# Stepwise Mutation of a Minibinder against tRNA Dimethylallyltransferase

The target is tRNA dimethylallyltransferase, and the sequence used may be one domain of it.

Target sequence: MIAKIPLIVITGPTGSGKTALAIEVAKQCNGEIICADSRAIYKGMDIGTAKPTAREQEVVPHWGIDLVEPGDRYTASDFKSYALQKIAEIRGRGRVPLLVGGTGLYIDGVVFDYSFAGKADPALRARLEAMTLQELYEYCVLYNINLPENKRNKRYVIRTIERQSVSTIKNKLPLSDTFIVGIATDMKALRKRLQLRSEHLFDNGVVDEARILGKRYGWHSEAMTGNIYPLIKQHLDGALSMSEARERFVTLDYQLAKRQMTWFRRNPYILWVRYEEVLSILSGAIRS

Starting binder sequence: MLKKLLELLQYYARYLKKFLEENEDSGDVAESTIRFFRRLLEFVEGKPPEFMEELREEERRRR

In silico complex, binder last:
Amino acid sequence: MIAKIPLIVITGPTGSGKTALAIEVAKQCNGEIICADSRAIYKGMDIGTAKPTAREQEVVPHWGIDLVEPGDRYTASDFKSYALQKIAEIRGRGRVPLLVGGTGLYIDGVVFDYSFAGKADPALRARLEAMTLQELYEYCVLYNINLPENKRNKRYVIRTIERQSVSTIKNKLPLSDTFIVGIATDMKALRKRLQLRSEHLFDNGVVDEARILGKRYGWHSEAMTGNIYPLIKQHLDGALSMSEARERFVTLDYQLAKRQMTWFRRNPYILWVRYEEVLSILSGAIRS
Amino acid sequence: MLKKLLELLQYYARYLKKFLEENEDSGDVAESTIRFFRRLLEFVEGKPPEFMEELREEERRRR
């Protein structure tokens, strides 16, 4: 059997530059990008989610964008099914599938072929019931499990964990045809980039975008829990100045980047590389 | 840990070598794609030590 064209996974925290880098990789390897970002799936949430722009999408094909309305339910299981189909279609065209993003559960569900069908596991249930609510939140962060709407209800949090739990096969190897790269990122430099990004978003239409989305879908819908939209709501209500909203967004996005890194550092199959090392591969400058 | 990184690099090199051996002369995969994966294999085989020290330092700082 002929070896399949490899799946390339490019991951890293928000603000690491992985999107721009992935486009350059895709151009050179004849690739197509599948976005592994739980917020890019929503139609009309473009600025606040930093969705790949129309110009970026013209450079190479992008998938995993604008899949559902903000009011629709979309799970990691739905993403797994979608991504596996796209990987097969891209390979069928003789092109390289690139899975690119920061949503760890989306990536791991594909790469490790997770089962989301949640079977009863008495040992898992007993362990979860022994935890405090705070410990359950930490568990969800550790395993990149999305909290339910009623996250203060321990019973719902436990059931959410059980539904979204990967199988207990924690030593499962990734798909053999898969190559996983993480963009090693200096967190101090990252925070500075997030400051500039916050200023840019607030100067370039994110408040108007949020107003439209909030009116149409409600400010408390799951899609509207992204870092920037609740801050804009508070600003529109007069509780925060624009300057305060910009600063808090930087703090929230920096915290998101740290959580993404916490998730990815536990994956032993990620080859961590610097941004410039990838550029050297692309230019052919790295020769033994 | 240095041993784990070496195992990871060897894991990736094995599949890349298999892919290249089976596809580089077949005509089923574009030459530019083959060249890219050849460069990737060279990177995987060529650059472990300096990369390792940065990872160990990063791991120590993470708590």
């Amino acid at each position: 059997m002929i070896a399949k064209i490899p799946l390339i996974v490019i991951t890293g925290p928000t603000g690491s530059g992985k999107t721009a880098l992935a486009i350059e990789v895709a151009k050179q390897c004849n690739g197509e990008i599948i976005c592994a970002d739980s917020r890019a799936i929503y139609k009309g949430m473009d600025i606040g989610t930093a969705k790949p722009t129309a110009r970026e999408q013209e450079v190479v094909p992008h998938w995993g964008i604008d899949l559902v309305e903000p009011g629709d339910r979309y799970t990691a299981s739905d993403f797994k099914s979608y991504a596996l189909q796209k990987i097969a279609e891209i390979r069928g065209r003789g092109r390289v599938p690139l899975l690119v993003g920061g949503t760890g559960l989306y990536i791991d569900g594909v790469v490790f072929d997770y089962s989301f069908a949640g079977k009863a596991d008495p040992a898992l249930r007993a362990r979860l019931e022994a935890m405090t609510l705070q410990e359950l939140y930490e568990y969800c962060v550790l395993y990149n499990i999305n909290l339910p709407e009623n996250k203060r209800n321990k019973r719902y949090v436990i059931r959410t964990i059980e539904r979204q739990s990967v199988s207990t096969i924690k030593n499962k190897l990734p798909l053999s045809d898969t190559f996983i790269v993480g963009i090693a990122t200096d967190m101090k430099a990252l925070r500075k980039r997030l400051q500039l990004r916050s200023e840019h978003l607030f100067d370039n239409g994110v408040v108007d975008e949020a107003r439209i989305l909030g009116k149409r879908y409600g400010w408390h819908s799951e899609a509207m829990t992204g870092n920037i939209y609740p801050l804009i709501k508070q600003h529109l209500d007069g509780a925060l100045s624009m300057s305060e909203a910009r600063e808090r967004f930087v703090t929230l996005d920096y915290q998101l980047a740290k959580r993404q890194m916490t998730w990815f550092r536990r994956n032993p199959y990620i080859l961590w590389v610097r941004y410039e090392e990838v550029l050297s591969i692309l230019s052919g400058a790295i020769r033994s | 840990m240095l041993k784990k990184l070496l195992e990871l690099l060897q894991y990736y090199a094995r599949y890349l070598k298999k892919f290249l051996e089976e596809n580089e002369d077949s005509g089923d995969v574009a030459e530019s794609t083959i060249r890219f994966f050849r460069r990737l294999l060279e990177f995987v085989e060529g650059k472990p030590p300096e990369f390792m020290e940065e990872l160990r330092e990063e791991e120590r700082r993470r708590r």

All structures and binding outcomes described here are computed, the outcomes being estimated from predicted interface scores, and none has been measured.

Step 1. Due to L5->V/Y12->N/L16->E/F51->Y, the interaction is predicted to be severely undermined relative to the parent, the best design so far, which is therefore kept. Three of the mutations lie on the binder's first helix and F51->Y on its third. In the parent, Y12 packs on the target's F179 and hydrogen-bonds to the backbone of I180 and Y269, while F51 packs on W272 and V273. L5 and L16 make only marginal contact. The variant yields no reliable pose, so its new contacts are unknown. A likely contributor is L16->E, which brings a charge close to the target's nonpolar P6 and F179, but the four mutations are not separated.

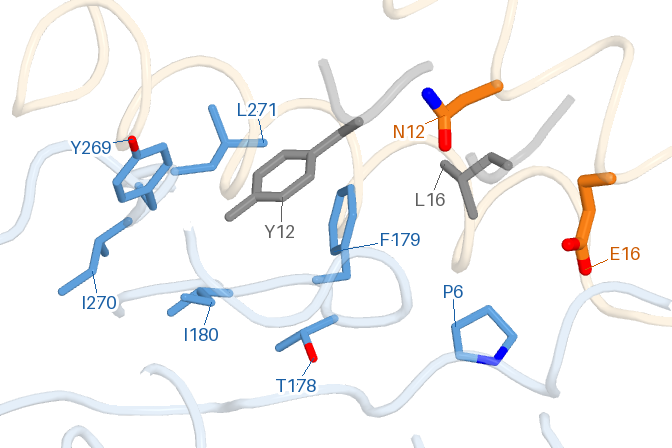
Close-up of Y12->N and L16->E laid onto the parent's pose, with the old side chains gray, the new ones orange and target residues including P6, F179 and Y269 blue. Each close-up shows one of several predicted models, with close polar atoms joined by dashes; the text follows the consensus of the predictions, so the two can differ.

Step 2. The binder with F43->S is predicted to outbind the parent, and the mutation is carried forward. Position 43 is on the second helix. Its phenylalanine packs on the target's V273, E277, I281 and I286; the serine that replaces it touches only I281, but also hydrogen-bonds to that residue's backbone. Elsewhere, the binder's Y12 gains packing on T178 and I180, and F36 gains S283, while E22 loses I2 and R39 loses its hydrogen bond to Q28. The gain comes despite a smaller contact at position 43, which suggests that a small polar side chain suits this spot better than a large aromatic one.

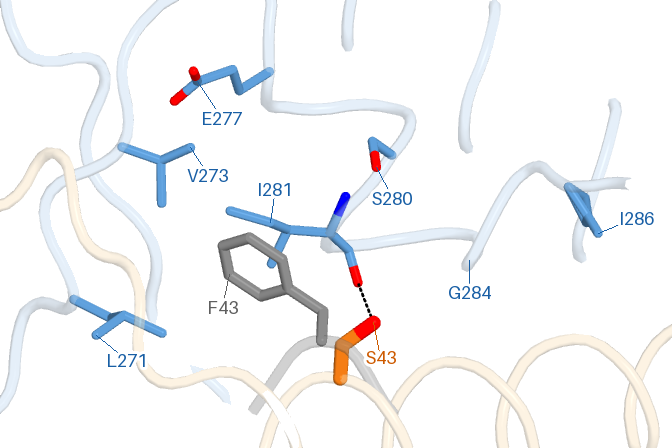
Close-up of F43->S beside the target's V273, E277, I281 and I286.

Step 3. Carrying E42->P, the binder is predicted to be, in relation to the parent, greatly impaired in binding, and the mutation is dropped. E42 is on the second helix, next to S43, and has no steady contact with the target, so no lost interaction explains the fall. The probable cause lies within the binder: proline fits poorly inside a helix, and this helix carries T33, F36 and F37, all of which touch the target. No trustworthy pose is obtained for the variant, so the disruption is inferred rather than seen.

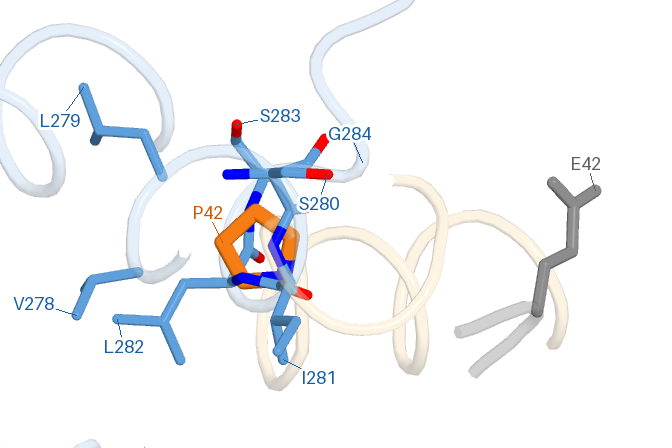
Close-up of E42->P laid onto the parent's pose, with the target's S280, I281 and L282 among the residues drawn.

Step 4. Due to Y11->N/T33->S/R38->Q/S43->F, the interaction is predicted to be severely undermined, and the parent stands. Y11, on the first helix, packs on the target's L173 and P174 and hydrogen-bonds to the backbone of P174. On the second helix, T33 hydrogen-bonds to N30 and to the backbone of C29, S43 bonds to the backbone of I281, and R38 has no steady contact. S43->F restores the bulky ring removed in step 2, which may contribute to the loss. The variant has no dependable pose, however, and the share of each mutation cannot be told.

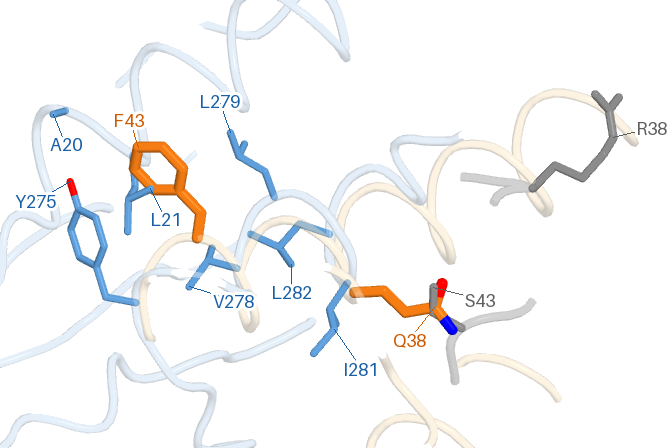
Close-up of S43->F and R38->Q laid onto the parent's pose, with the target's Y275, I281 and L282 among the residues drawn.

Step 5. The binder with T33->V is predicted to underperform the parent by a wide margin, and threonine is retained. T33 sits near the start of the second helix, where its side chain hydrogen-bonds to the target's N30 and to the backbone of C29. Valine is similar in size but has no hydroxyl group, so it can make neither bond. Since this is the only mutation, the drop can be assigned to position 33, and the missing hydrogen bonds are the likeliest reason. The variant's own pose is too uncertain to show how the surroundings respond.

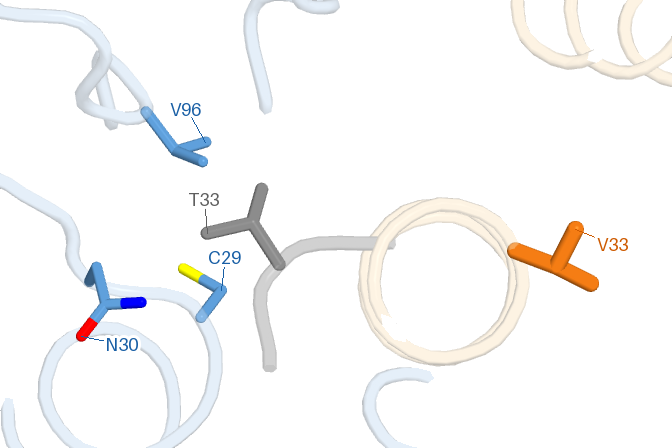
Close-up of T33->V laid onto the parent's pose, beside the target's C29, N30 and V96.

Step 6. Carrying Y12->A/L16->M/F36->Y/F37->L, the binder is predicted to be, in relation to the parent, greatly impaired in binding, and none of the four is kept. Y12 packs on the target's T178, F179 and I180 and hydrogen-bonds to the backbone of I180 and Y269. F36 is buried among I8, V25, Q28, C29, L282 and S283, and its neighbor F37 packs on P6, I8 and V96. L16 only grazes P6. Alanine at position 12 is too small to replace the tyrosine's packing, which plausibly hurts, but the mutations come together and the variant lacks a reliable pose.

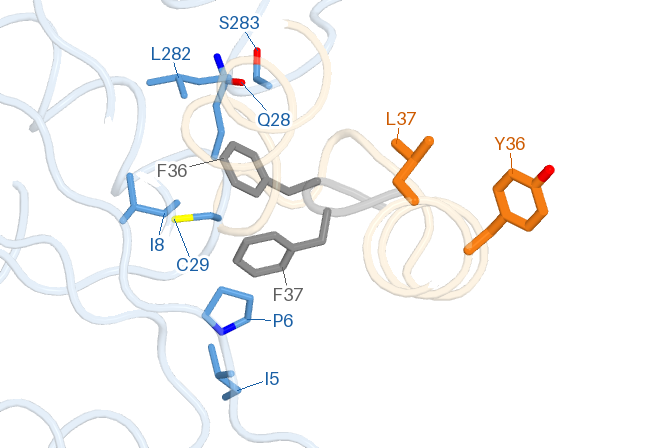
Close-up of F36->Y and F37->L laid onto the parent's pose, with the target's P6, I8, C29 and L282 among the residues drawn.

Step 7. Due to M1->S/L8->H/Y11->N/Y12->F, the interaction is predicted to be reinforced, and the variant becomes the new parent. On the first helix, L8 packs on the target's Y269 and L271, whereas H8 packs on P174 and Y269 and hydrogen-bonds to the backbone of T178. F12 gives up the tyrosine's hydrogen bonds but packs on P6, D177, T178 and F179. N11 loses most of the contact Y11 had, and S1 merely brushes P268. Nearby, the binder's K4 gains P268 and Y269, and L5 gains Y269, while L9 loses L271. The new polar contact of H8 may help, though no single mutation can be credited.

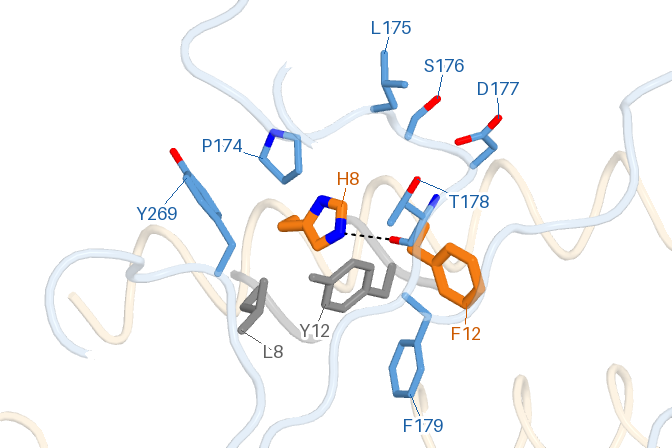
Close-up of Y12->F and L8->H, with the target's P174, D177, T178, F179 and Y269 among the residues drawn.

Step 8. The binder with F19->Y/E22->R/F36->L/R62->Q is predicted to underperform the parent by a wide margin, so the parent is unchanged. F19, on the first helix, packs on the target's A3, K4, I5 and P6; Y19 keeps only P6 of these, adds D177 and F179, and hydrogen-bonds to the backbone of K4. R22 trades E22's contacts with I2 and A3 for a salt bridge with D177. On the second helix, L36 reaches only Q28, where F36 packs on I8, V25, C29, L282 and S283. R62->Q changes little. The whole pose shifts, and the new salt bridge evidently does not compensate. The smaller leucine may fill the pocket around position 36 less well.

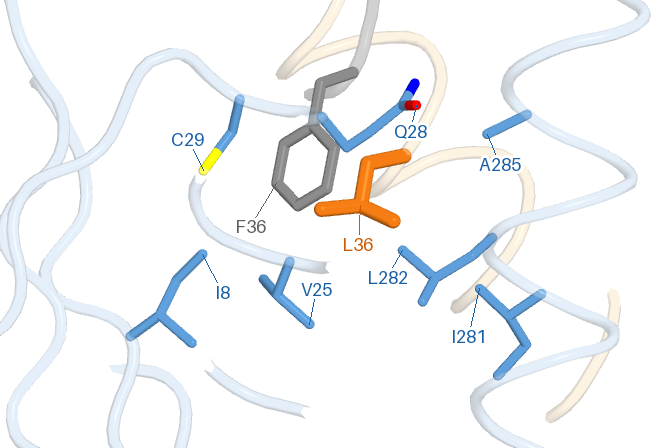
Close-up of F36->L, with the target's I8, V25, Q28, C29 and L282 among the residues drawn.

Step 9. Carrying E22->M/F37->L/R39->E/V44->D, the binder is predicted to be, in relation to the parent, greatly impaired in binding, and all four mutations are discarded. E22 packs on the target's I2 and hydrogen-bonds to the backbone of A3, a bond methionine cannot make. On the second helix, F37 packs on I5, P6, I8 and V96, R39 on S283 and G284, and V44 on F179. Aspartate at position 44 would set a charge against the aromatic F179, a probable penalty. With no convincing pose for the variant, the individual effects remain unresolved.

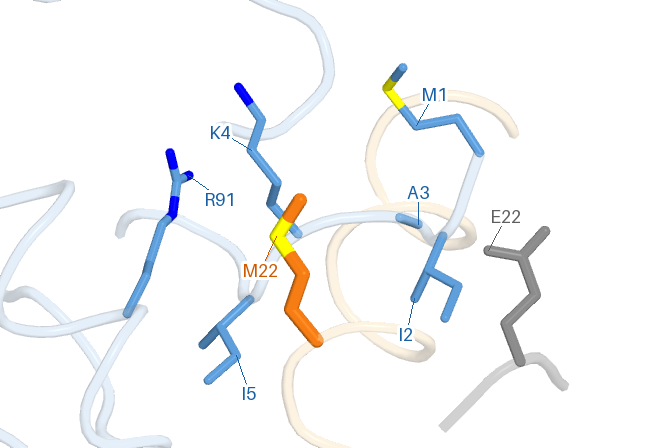
Close-up of E22->M laid onto the parent's pose, with the target's I2, A3 and K4 among the residues drawn.

Step 10. Due to L55->I, the interaction is predicted to be essentially undisturbed, and the parent is kept. Position 55 is on the third helix. Leucine there makes slight contact with the target's L271 and W272, and isoleucine packs more firmly on W272. At the same time, L40 on the second helix loses its contact with I281. The two side chains are equally nonpolar and alike in size, which fits the lack of any clear change.

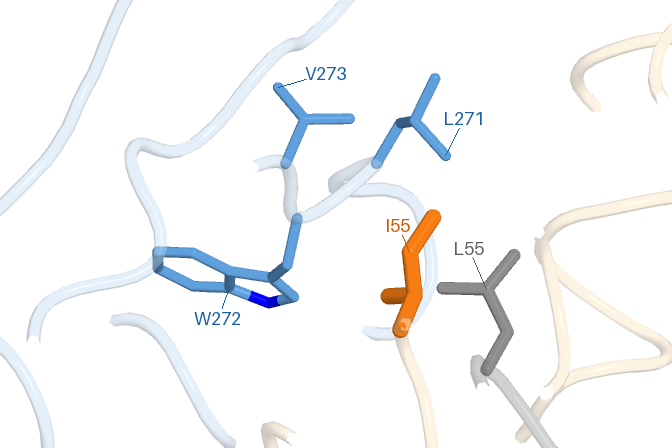
Close-up of L55->I beside the target's L271, W272 and V273.

Step 11. The binder with F37->H is predicted to underperform the parent by a wide margin, and phenylalanine stays. F37, on the second helix, packs on the target's I5, P6, I8 and V96. Histidine keeps P6 and V96 but loses I5 and I8, and both S32 and T33 lose their hydrogen bonds to N30. As a single mutation, it ties the loss to position 37. Histidine is more polar than phenylalanine and probably suits this nonpolar surface poorly.

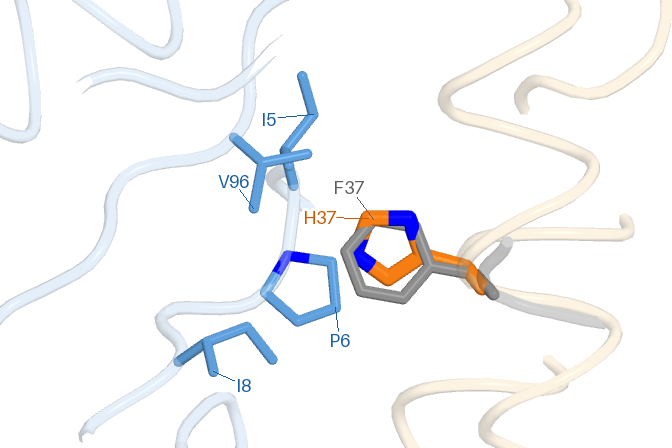
Close-up of F37->H beside the target's I5, P6, I8 and V96.

Step 12. Carrying K4->H, the binder is predicted to be, in relation to the parent, practically unchanged in binding, so the mutation is not adopted. The binder's K4 is near the start of the first helix and packs on the target's P268 and Y269. Histidine packs on the same two residues, which probably explains the similar outcome. The only other change is that L40 loses I281, as it does in step 10, again without a clear cost.

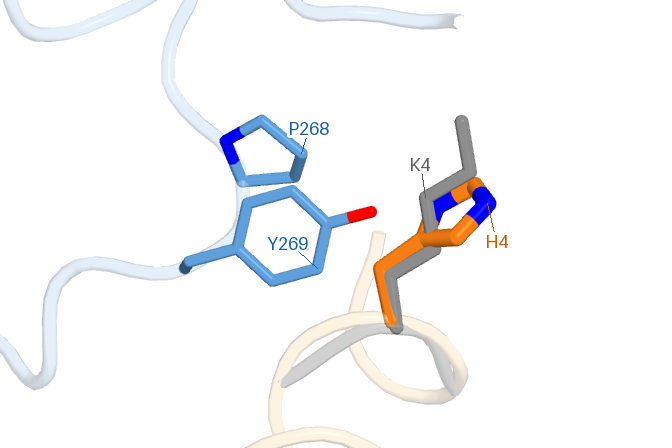
Close-up of K4->H on the binder beside the target's P268 and Y269.

Step 13. Due to A30->R/F37->H/L40->K/S43->Q, the interaction is predicted to be severely undermined, and the parent remains. A30, in the loop before the second helix, barely meets the target's N30. On that helix, F37 packs on I5, P6, I8 and V96, L40 on F179, I281 and L282, and S43 on I281, with a hydrogen bond to its backbone. F37->H alone gives a large loss in step 11, so it probably contributes here. Lysine at position 40 would also place a charge among nonpolar residues, but the variant has no firm pose and its effect is not isolated.

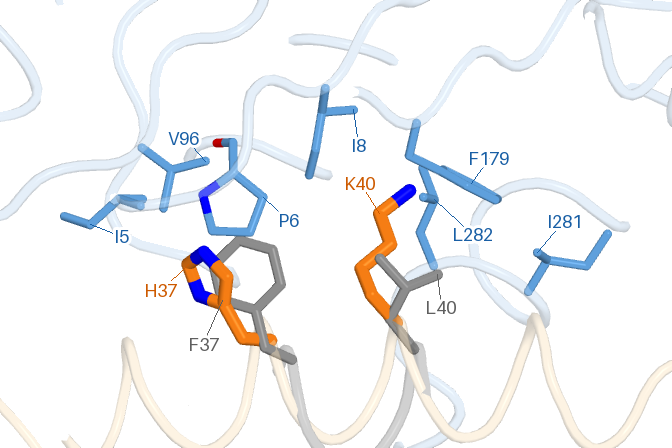
Close-up of L40->K and F37->H laid onto the parent's pose, with the target's I8, V96, F179, I281 and L282 among the residues drawn.

Step 14. The binder with S1->D/F36->L/E54->H/R62->A is predicted to underperform the parent, and it is set aside. L36 keeps the target's C29 and L282 but loses I8, V25 and S283. On the third helix, E54 lies near R274, while H54 hydrogen-bonds to E277 instead. R61 now comes close to R274, which has the same charge, and A62 gives up a slight contact with R265. S32 and T33 also lose their bonds to N30. The reduced packing of the smaller L36 is a plausible factor, but not a proven one.

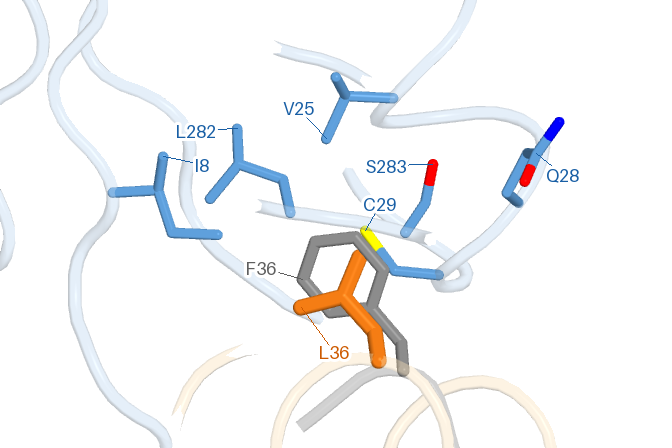
Close-up of F36->L, with the target's I8, V25, C29, L282 and S283 among the residues drawn.

Step 15. Carrying K4->G/T33->K/K47->R/E54->D, the binder is predicted to be, in relation to the parent, impaired in binding, and the parent is retained. G4 barely reaches the target's Y269. K33 abandons C29 and N30, packing on G94 and V96 and hydrogen-bonding to the backbone of G94. D54 comes near E277, which is also negative, and position 47 has no steady contact either way. S32 loses N30, N23 loses its bond to the backbone of A3, and V29 loses I5, while E7 gains L173. The replacement bond at G94 does not offset the combined changes, whose separate costs are unknown.

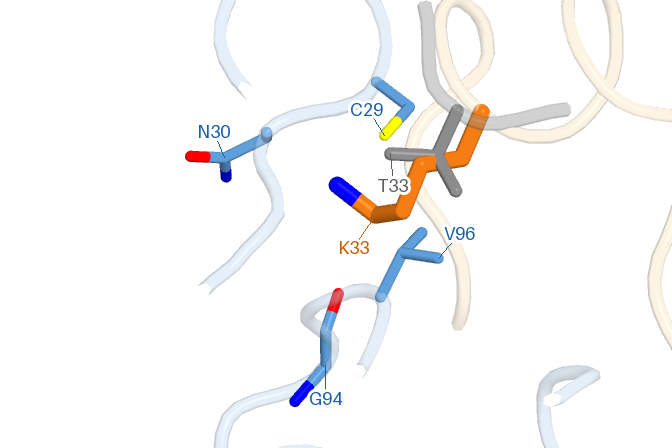
Close-up of T33->K beside the target's C29, N30, G94 and V96.

Step 16. Due to F19->Q/V29->L/L40->F/E54->D, the interaction is predicted to be severely undermined, and none of these mutations is carried on. Q19 touches only the target's K4, with a hydrogen bond to its backbone, where F19 also packs on A3, I5 and P6. L29 still meets I5, and F40 keeps all of L40's partners: F179, I281 and L282. D54 loses the slight contact with R274. Nearby, Y15 loses A3 and S176, and K18 loses A3. The clearest losses surround position 19, where a polar side chain probably covers the nonpolar residues less well.

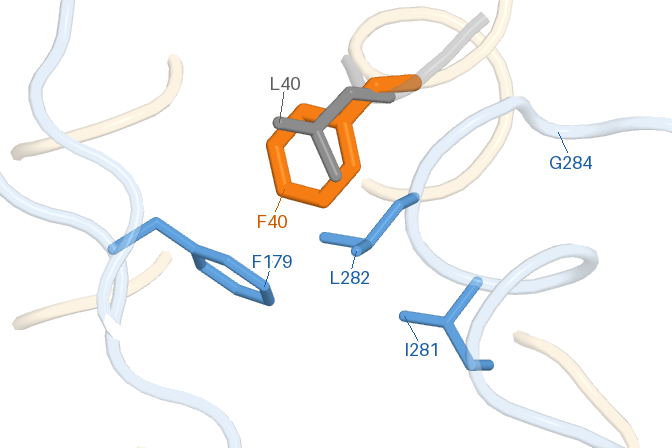
Close-up of L40->F beside the target's F179, I281, L282 and G284.

Step 17. The binder with V29->I is predicted to match the parent closely, and valine is left in place. Position 29 is in the loop between the first two helices, and either side chain packs on the target's I5. Isoleucine is slightly larger but equally nonpolar, which is consistent with the near-identical result.

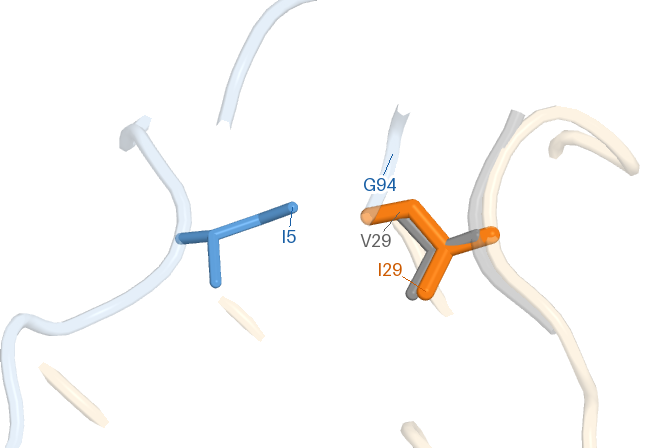
Close-up of V29->I beside the target's I5 and G94.

The best design overall is the variant from step 7, which also carries F43->S from step 2. It is predicted to bind better than the starting design.

Final binder sequence: SLKKLLEHLQNFARYLKKFLEENEDSGDVAESTIRFFRRLLESVEGKPPEFMEELREEERRRR

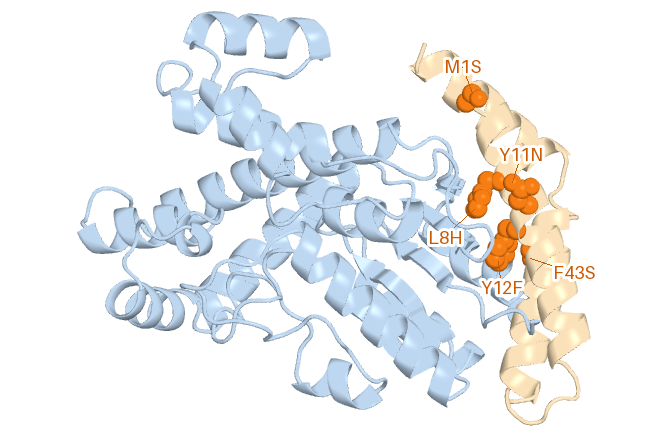
The whole final complex, with the target pale blue, the binder pale orange and the side chains that differ from the start shown as orange spheres.

What this target wants from a binder, as far as the predictions show, is first a large nonpolar aromatic at position 37, against I5, P6, I8 and V96. Histidine there is costly on its own, and leucine appears only in failing combinations. Position 33 calls for a side chain that can hydrogen-bond to N30 and the backbone of C29: valine fails alone, while serine and lysine occur only in weaker combinations. Position 43 favors a small polar serine over phenylalanine, and the helix around position 42 should be kept free of proline.

Other preferences are less certain because the mutations came in groups. Phenylalanine seems well suited to positions 19 and 36, where every replacement tried belongs to a losing set. Position 12 appears to need an aromatic, with phenylalanine present in the best design and asparagine and alanine only in failures. Histidine at position 8 belongs to an improving set, and glutamate at position 22 is best left alone. Charges facing F179, as at positions 40 and 44, are a risk to avoid. Positions 4, 29 and 55 each tolerate one conservative change without clear gain, so the predictions favor spending effort elsewhere.